Target, a questin oxidase family protein from unclassified Roseateles: MQHAARLPGFDGYVERPRLTLDALAEASLAVYLTRHQFAALHLVTGTHALRVLLEAAASRGLEVDEGQVLRTAWRAWLGTYLSELRPAPAWALVQAGQAAEDDWTRALPSLHASMNDHRIKVADAAREEWRHRGWPGYALCLRAEGAAK

Starting design, a 92-residue minibinder: NDDEVVDKGVSVLLKILKNVPDSPSKRRLESILNEYSDTGDAEDLLDKMFEALKEDSDILQYFVDILKNEDDDEVAKSIFKFIRLILASEFS

The predicted pose of the binder on its target:
């Protein structure tokens, strides 16, 4: 795709003063929820990993220019998004429905029994991100593509 | 796949480290990466990388600095994916 003006990150998230970790997390979730694509799960887990890294650096008193780190992460995010055939982000699903801790309590035993490492990783990242921002769409990450529930 | 992400991440990080001043932390990180190059054991690499990030703030700072300063989109993409794997190895 060479129509950069139509990309959600290019239009709404490339403006440097507005780029935040939460904005990147929202975009990542919205893209993942469109198709639950295997490669797109990296957007959710990668954004969570970046949050963990930045929090660890801050807790150790390291000098961190979060804005510059986020610009670098955004370029990597966009590269991944473009390589995944640019699914239309499901922005409405980010805050759709309801989510509670119980959603993970019910789903995790079956996910662990599946031995699907990538689904387990996205479920764990979604749980922690939901605890951080409360977006109900994170519970939708518990559902496999093409599988009910 | 994850194996390709690990291979590329190790290669990129070793290149970046060539320009970092010598230190015990740099040597620790290079040792972990070179051991992977010899063994091919990605799980062992990811575990050792996670422990290093957790224990050594200079190693953590290297990753923060790379994400802050890297202008090459392919390098940034590779490092971002690699960091994701390292951190996920402990939280699963």
């Amino acid at each position: 795709m060479q129509h950069a003006a139509r990309l959600p990150g290019f239009d709404g998230y490339v403006e440097r003063p507005r780029l935040t970790l939460d904005a990147l997390a929202e975009a990542s979730l919205a893209v993942y929820l469109t198709r639950h694509q295997f490669a797109a799960l990296h957007l959710v887990t990668g954004t969570h990993a970046l949050r963990v890294l930045l929090e660890a650096a801050a807790s150790r008193g390291l000098e961190v220019d979060e804005g510059q780190v986020l610009r670098t992460a955004w370029r990597a995010w966009l590269g991944t998004y473009l390589s995944e055939l640019r699914p239309a982000p499901a922005w409405a699903l980010v805050q759709a429905g309801q989510a509670a801790e119980d959603d993970w309590t019910r789903a995790l035993p079956s996910l662990h029994a599946s031995m699907n490492d990538h689904r387990i990783k996205v479920a764990d990242a979604a749980r922690e991100e939901w605890r951080h921002r409360g977006w109900p769409g994170y519970a939708l990450c518990l559902r496999a593509e093409g599988a009910a529930k | 796949n994850d194996d390709e992400v690990v291979d590329k991440g190790v290669s990129v990080l070793l290149k970046i480290l060539k320009n970092v001043p010598d230190s015990p932390s740099k040597r620790r990180l290079e040792s972990i990466l070179n051991e992977y190059s010899d063994t091919g054991d990605a799980e062992d690499l990811l575990d050792k990388m996670f422990e290093a990030l957790k224990e050594d703030s200079d190693i953590l700072q290297y990753f923060v600095d790379i994400l802050k300063n890297e202008d090459d989109d392919e390098v940034a993409k590779s490092i971002f994916k690699f960091i994701r794997l390292i951190l996920a190895s402990e939280f699963s």

The site was mostly helical. Target residues Gly46, Ala49, Val52, Leu53, Ala56, Ala57 and Ala76 offered a nonpolar surface, accompanied by a loop running from Leu62 to Asp65 and by the polar side chains of His42, Thr45, Arg60, Arg75 and Lys121. The binder met it chiefly with its fourth and fifth helices. All structures and binding outcomes here were computed, and none was measured. Each step modified the best design so far, called the incumbent.

For the first change, Asp73Glu, the predicted binding verdict was unfavorable. In the binder's fifth helix, Asp73 had rested against target Arg75 and formed a salt bridge with it. Glutamate kept the charge and added one methylene, yet the variant could not be placed reliably on the target, suggesting that side-chain length mattered here.

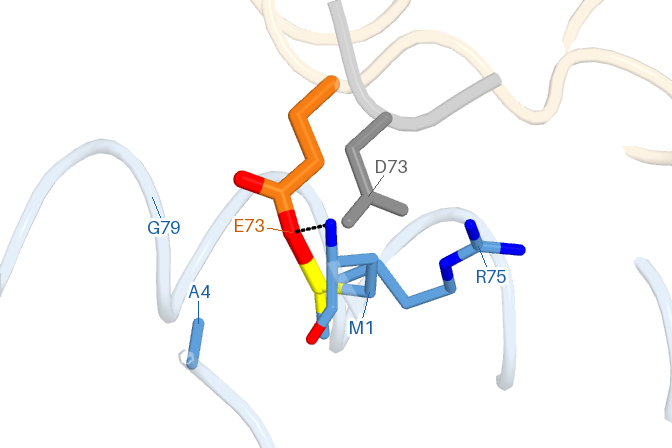
Asp73Glu near target Arg75 and Gly79, with the old side chain in gray, the new one in orange and target residues in blue. Only one of the repeated predictions is pictured each time, with dashes for its possible hydrogen bonds; the discussion ignores those that don't recur across predictions.

The variant with Ser57Asp, Gln61Arg and Glu90Arg, modelled in complex with the target, was seemingly a stronger binder and became the incumbent. In the fourth helix, Ser57 had only grazed target Arg60, whereas aspartate formed a salt bridge with it. Binder Arg61 still lay against target Leu62 but lacked the glutamine's hydrogen bond to the backbone of target Glu63. Position 90 made no lasting contact in either form. The salt bridge was a plausible source of the gain, though this step did not isolate it.

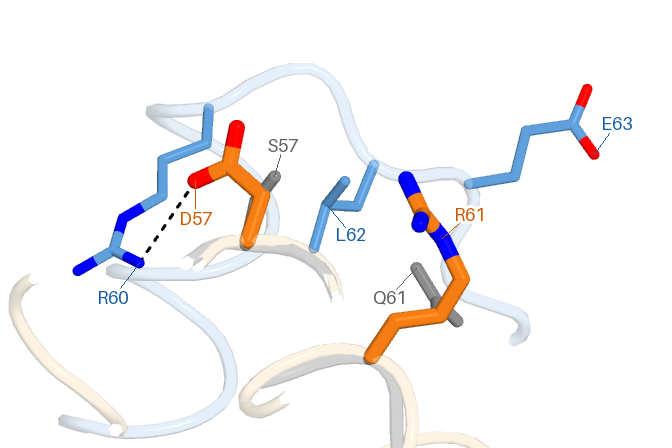
Ser57Asp and Gln61Arg with target Arg60, Leu62 and Glu63.

With Leu67Asp, recognition of the target was expected to deteriorate sharply. This fourth-helix leucine had packed against target Val69 and made a backbone hydrogen bond to target Thr72. The variant had no dependable bound arrangement, probably because a carboxylate is costly to strip of water and a poor partner for valine.

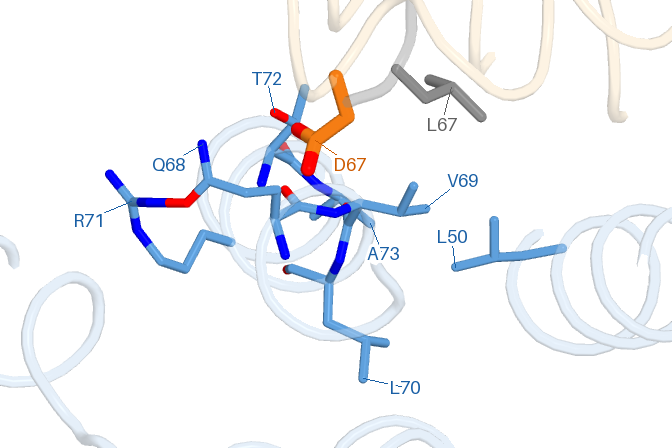
Leu67Asp laid onto the earlier design's pose, near target Val69, Thr72 and Ala73.

Lys54Glu was worth a look because it impaired predicted binding. Both residues, in the binder's third helix, made the same backbone hydrogen bond to target Arg60. An acid near an arginine might have seemed attractive, but no salt bridge appeared, and the contacts did not explain the loss.

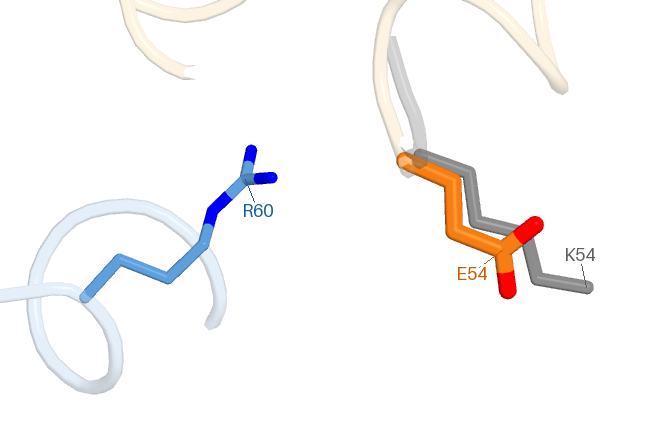
Lys54Glu beside target Arg60.

Relative to the incumbent, Phe80Leu made the design a poorer binder in the prediction. From the fifth helix, the ring had covered target Gly46, Leu50 and Ala76. Glycine and alanine leave room on a helix surface for a large side chain, and leucine may have filled that room less well. Its placement on the target was uncertain.

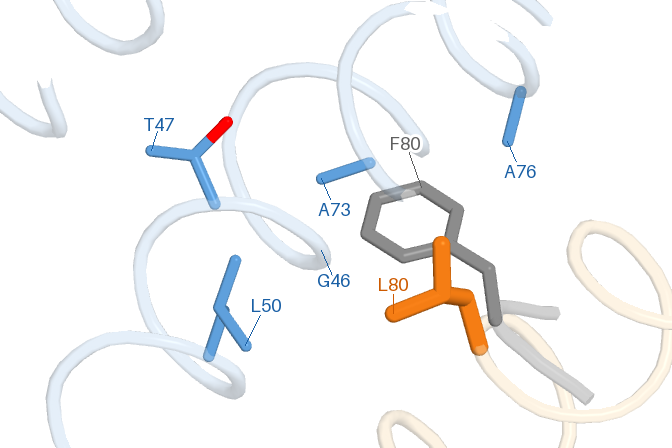
Phe80Leu among target Gly46, Leu50, Ala73 and Ala76.

The binder with Ile83Arg, Arg84His and Ala88Gln was predicted to underperform the incumbent by a wide margin. Along the fifth helix, Ile83 had touched target Leu53, Arg84 had hydrogen-bonded to target His42, and Ala88 had sat against target Thr45. No convincing complex emerged afterward. Putting a charge against a leucine was one likely problem, but the three effects could not be separated.

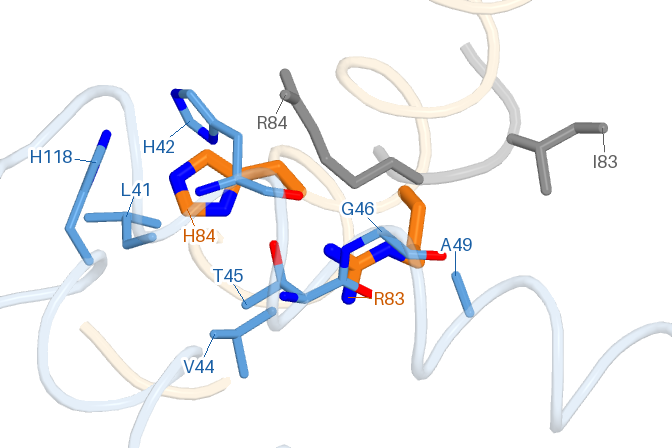
Ile83Arg and Arg84His laid onto the earlier design's pose, with target His42, Thr45, Gly46 and Ala49.

For Lys68Leu, the computed verdict was strongly unfavorable. The lysine, in the binder's fourth helix, had lain against target Asp65 and Gln68, and the leucine variant found no reliable pose. A branched hydrocarbon with no hydrogen-bonding group presumably suited these polar neighbors badly.

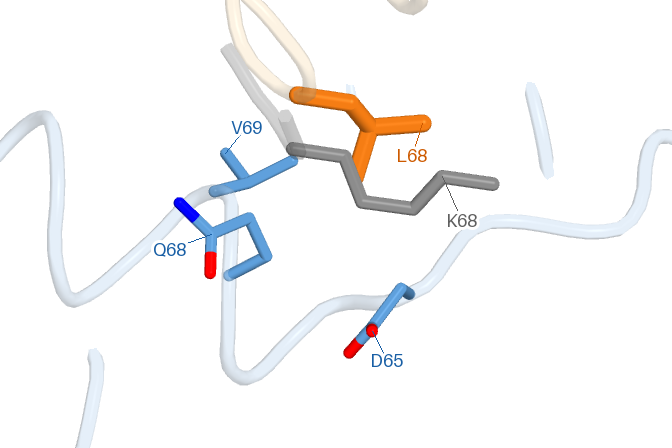
Lys68Leu with target Asp65, Gln68 and Val69.

Modelled with the target, the Lys68Arg variant appeared to be a weaker binder. Arginine preserved the positive charge and the contacts with target Asp65 and Gln68, and it showed a backbone hydrogen bond to the latter. Nothing in those contacts accounted for the decline.

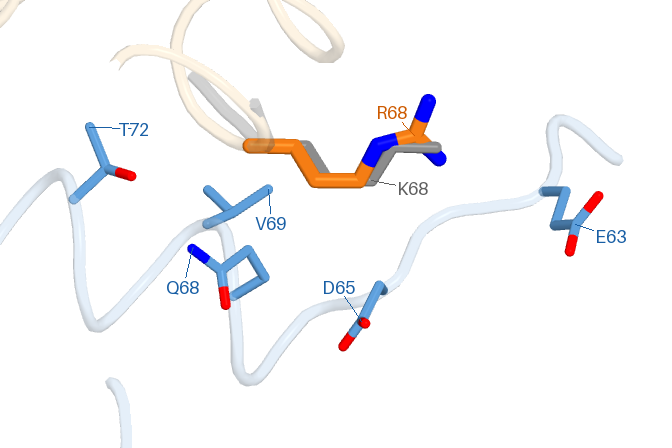
Lys68Arg with target Glu63, Asp65, Gln68 and Val69.

With Lys68Gln, recognition of the target was expected to improve greatly, and the change was carried forward. Glutamine hydrogen-bonded to the backbone of target Asp65 while fitting against target Asp65, Gln68 and Val69. Elsewhere, binder Asp2 gained a salt bridge to target Lys121, and binder Ile83 lost touch with target Leu53. Taken with the leucine and arginine results, this suggested that the position preferred a neutral polar group of the right reach to meet the loop's backbone.

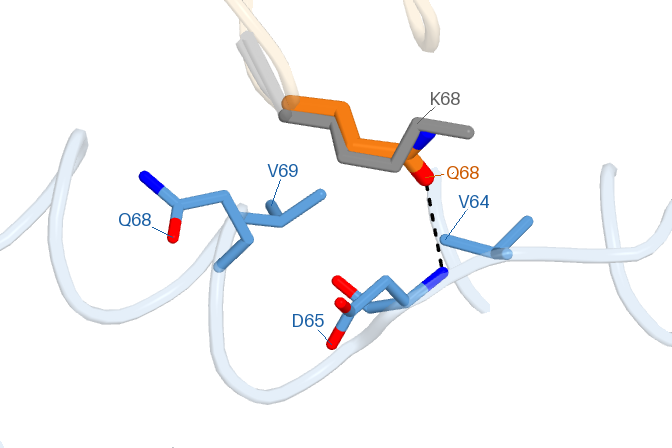
Lys68Gln with target Val64, Asp65, Gln68 and Val69.

Phe91Tyr merited a look because it left predicted binding about where it was. In the binder's terminal loop, phenylalanine had touched target Asp124, while tyrosine touched target Val52. Such an easy exchange of partners suggested a peripheral role, and the incumbent kept Phe91.

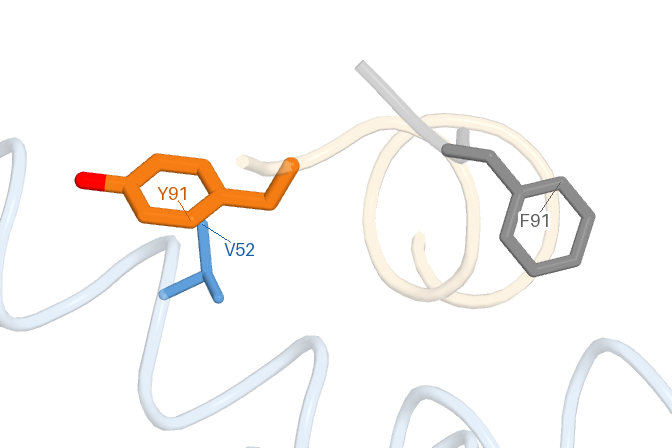
Phe91Tyr near target Val52, with the old binder laid onto the new pose.

Compared with the incumbent, Arg61Trp gave a poorer predicted binder. Tryptophan retained the contact with target Leu62 and added one with target Glu63, while binder Ala88 came away from target Thr45. The bulky ring may have shifted the binder's seating, so that extra contact on the fourth helix cost contact on the fifth.

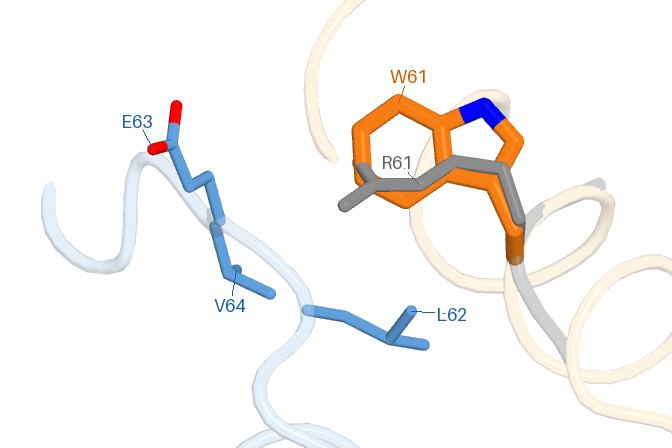
Arg61Trp beside target Leu62, Glu63 and Val64.

The binder with Gln68Lys, Phe80Trp and Arg84Gln fell far short of the incumbent in modelled binding. Trp80 reached target Leu43 and Trp77 and hydrogen-bonded to the Gly46 backbone, and Gln84 bonded to target Thr45 as well as His42. However, Lys68 gave up the bond to the target's Asp65 backbone, and binder Ala88 and Ser89 lost their contacts with target Thr45 and Lys121. Undoing the earlier gain at position 68 probably contributed, leaving the merits of the other two changes unresolved.

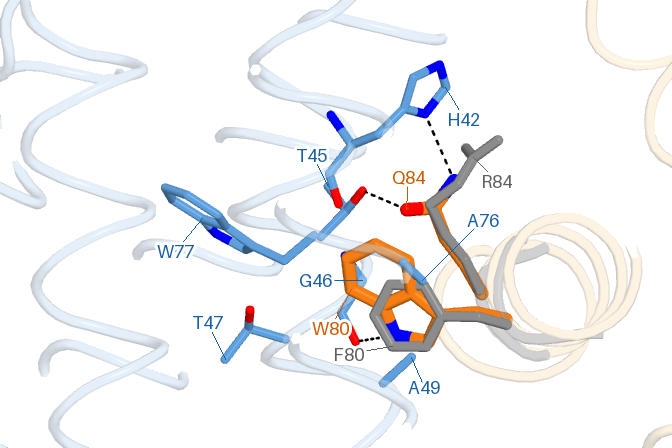
Phe80Trp and Arg84Gln with target His42, Thr45, Gly46, Ala76 and Trp77.

For Asp57Ile, the predicted verdict was roughly neutral, and the aspartate stayed. Isoleucine surrendered the salt bridge to target Arg60 but lay against both that residue and target Leu62. Binder Gln68 and Phe80 picked up contacts with target Val64 and Ala73, respectively, while binder Asp2 lost its salt bridge. Added packing may have offset the lost charge pairs, so the bridge at position 57 did not appear essential.

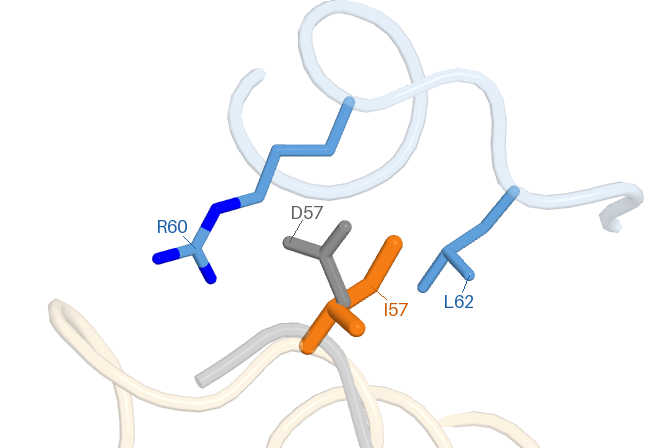
Asp57Ile beside target Arg60 and Leu62.

The Asp56Ser variant, modelled in the complex, seemed little different as a binder and was not kept. Either residue at this binder loop position only brushed target Arg60, which fitted the indifference to charge. Elsewhere, binder Asp73 settled against target Arg75 and binder Ala88 left target Thr45.

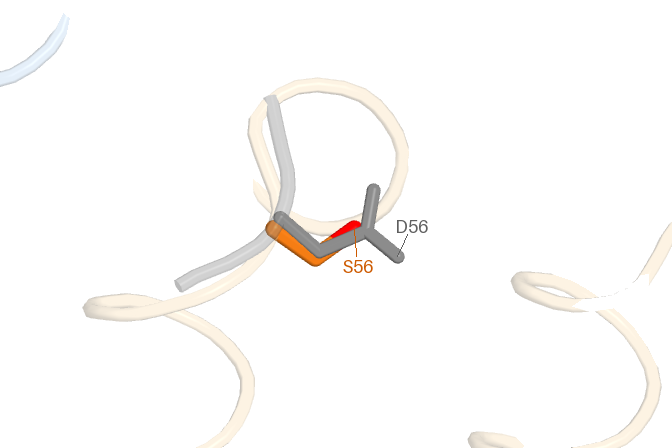
Asp56Ser, with no target residue close enough to be drawn.

With Glu55Asp, Val64Ala and Ala88Leu, recognition was expected to deteriorate severely. Binder position 55 lost its faint touch on target Arg60. Shrinking binder Val64 preserved contact with the target's own Val64 but removed that with target Leu53. Leu88 met the same target residues as alanine had, Thr45 and Ala49, with more bulk to accommodate. Binder Asp2 also came near the like-charged target Asp117, and binder Ser89 parted from target Lys121. Lost packing, crowding and repulsion were all possible causes.

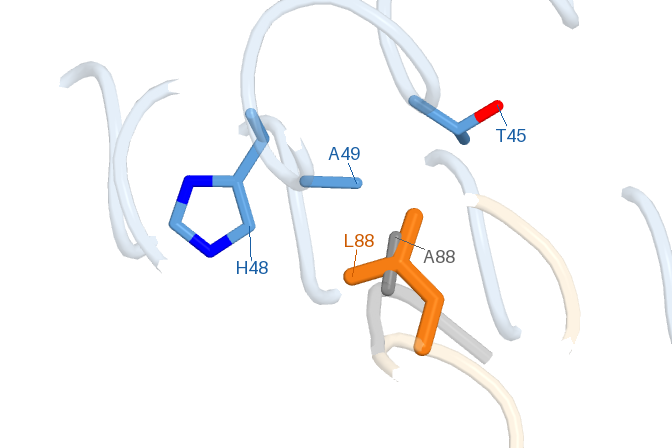
Ala88Leu with target Thr45, His48 and Ala49.

Arg84Asp deserved a look because it improved predicted binding, and it entered the incumbent. Arginine had hydrogen-bonded to target His42; aspartate bonded to both His42 and Thr45 while staying against Thr45 and Gly46. Binder Asp2 also gained a hydrogen bond to target His118. A short hydrogen-bond acceptor apparently suited this polar patch. Glutamine had reached the same pair earlier, but accompanying changes had obscured its effect.

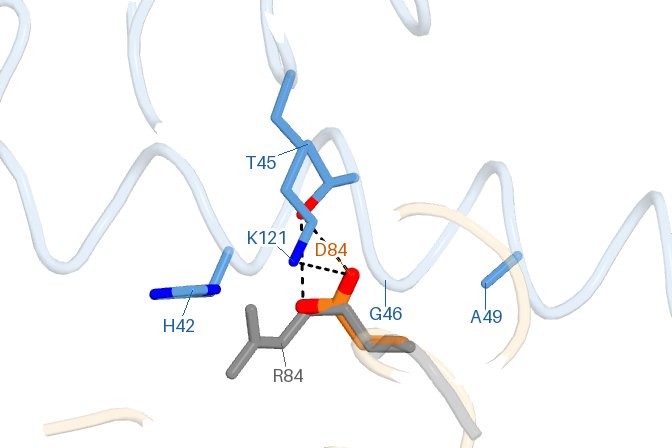
Arg84Asp with target His42, Thr45, Gly46 and Lys121.

Relative to the incumbent, Leu60Glu, Asp71Tyr and Phe80Glu together made a far poorer predicted binder. Binder Leu60 had nestled among target Leu53, Ala56, Ala57, Arg60 and Leu62, and Phe80 had covered target Gly46, Ala73 and Ala76. Asp71, in a binder loop, had scarcely reached target Arg75. The variant could not be positioned with confidence, most likely because two hydrophobic anchors had become charges facing largely nonpolar surface, although no single change could be blamed.

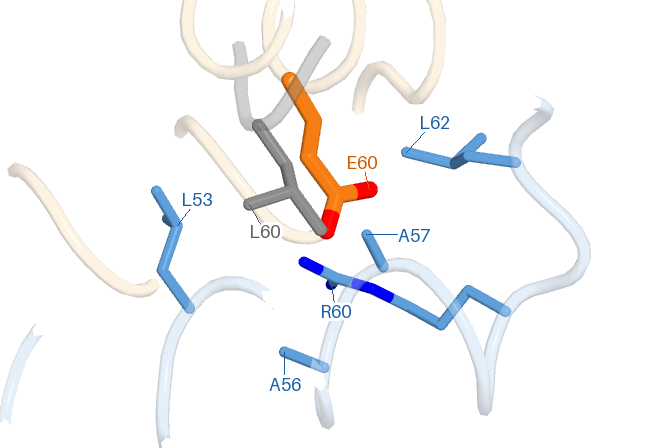
Leu60Glu laid onto the earlier design's pose, among target Leu53, Ala56, Ala57, Arg60 and Leu62.

The best design overall carried Ser57Asp, Gln61Arg, Lys68Gln, Arg84Asp and Glu90Arg. It was predicted to bind far better than the start, with a confidently modelled interface.

Final design: NDDEVVDKGVSVLLKILKNVPDSPSKRRLESILNEYSDTGDAEDLLDKMFEALKEDDDILRYFVDILQNEDDDEVAKSIFKFIDLILASRFS

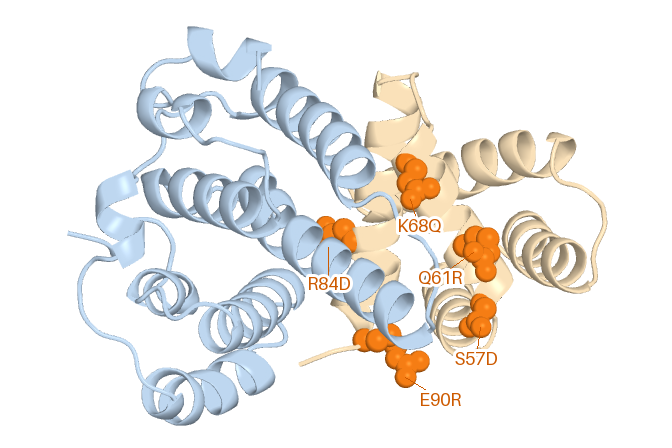
The final complex, with the target in pale blue, the binder in pale orange and side chains that differ from the start as orange spheres.

The predictions favored a binder with a hydrophobic center and closely fitted polar groups around it. The center comprised Leu60 against the target's Leu53 to Leu62 stretch, Leu67 against target Val69, and aromatic Phe80 over target Gly46 and Ala76. Binder Val64 and Leu87 extended that surface, though only positions 67 and 80 among these were varied alone. Around it, the preferred side chains were glutamine at 68 for the target's Asp65 backbone, aspartate at 84 for target His42 and Thr45, and aspartate at 73 for target Arg75. Position 57, beside target Arg60, accepted either aspartate or isoleucine, and positions 56 and 91 tolerated the changes tried. The predictions argued against charges in the hydrophobic center, leucine at 80, leucine or a positive charge at 68, tryptophan at 61, and glutamate at 54 or 73.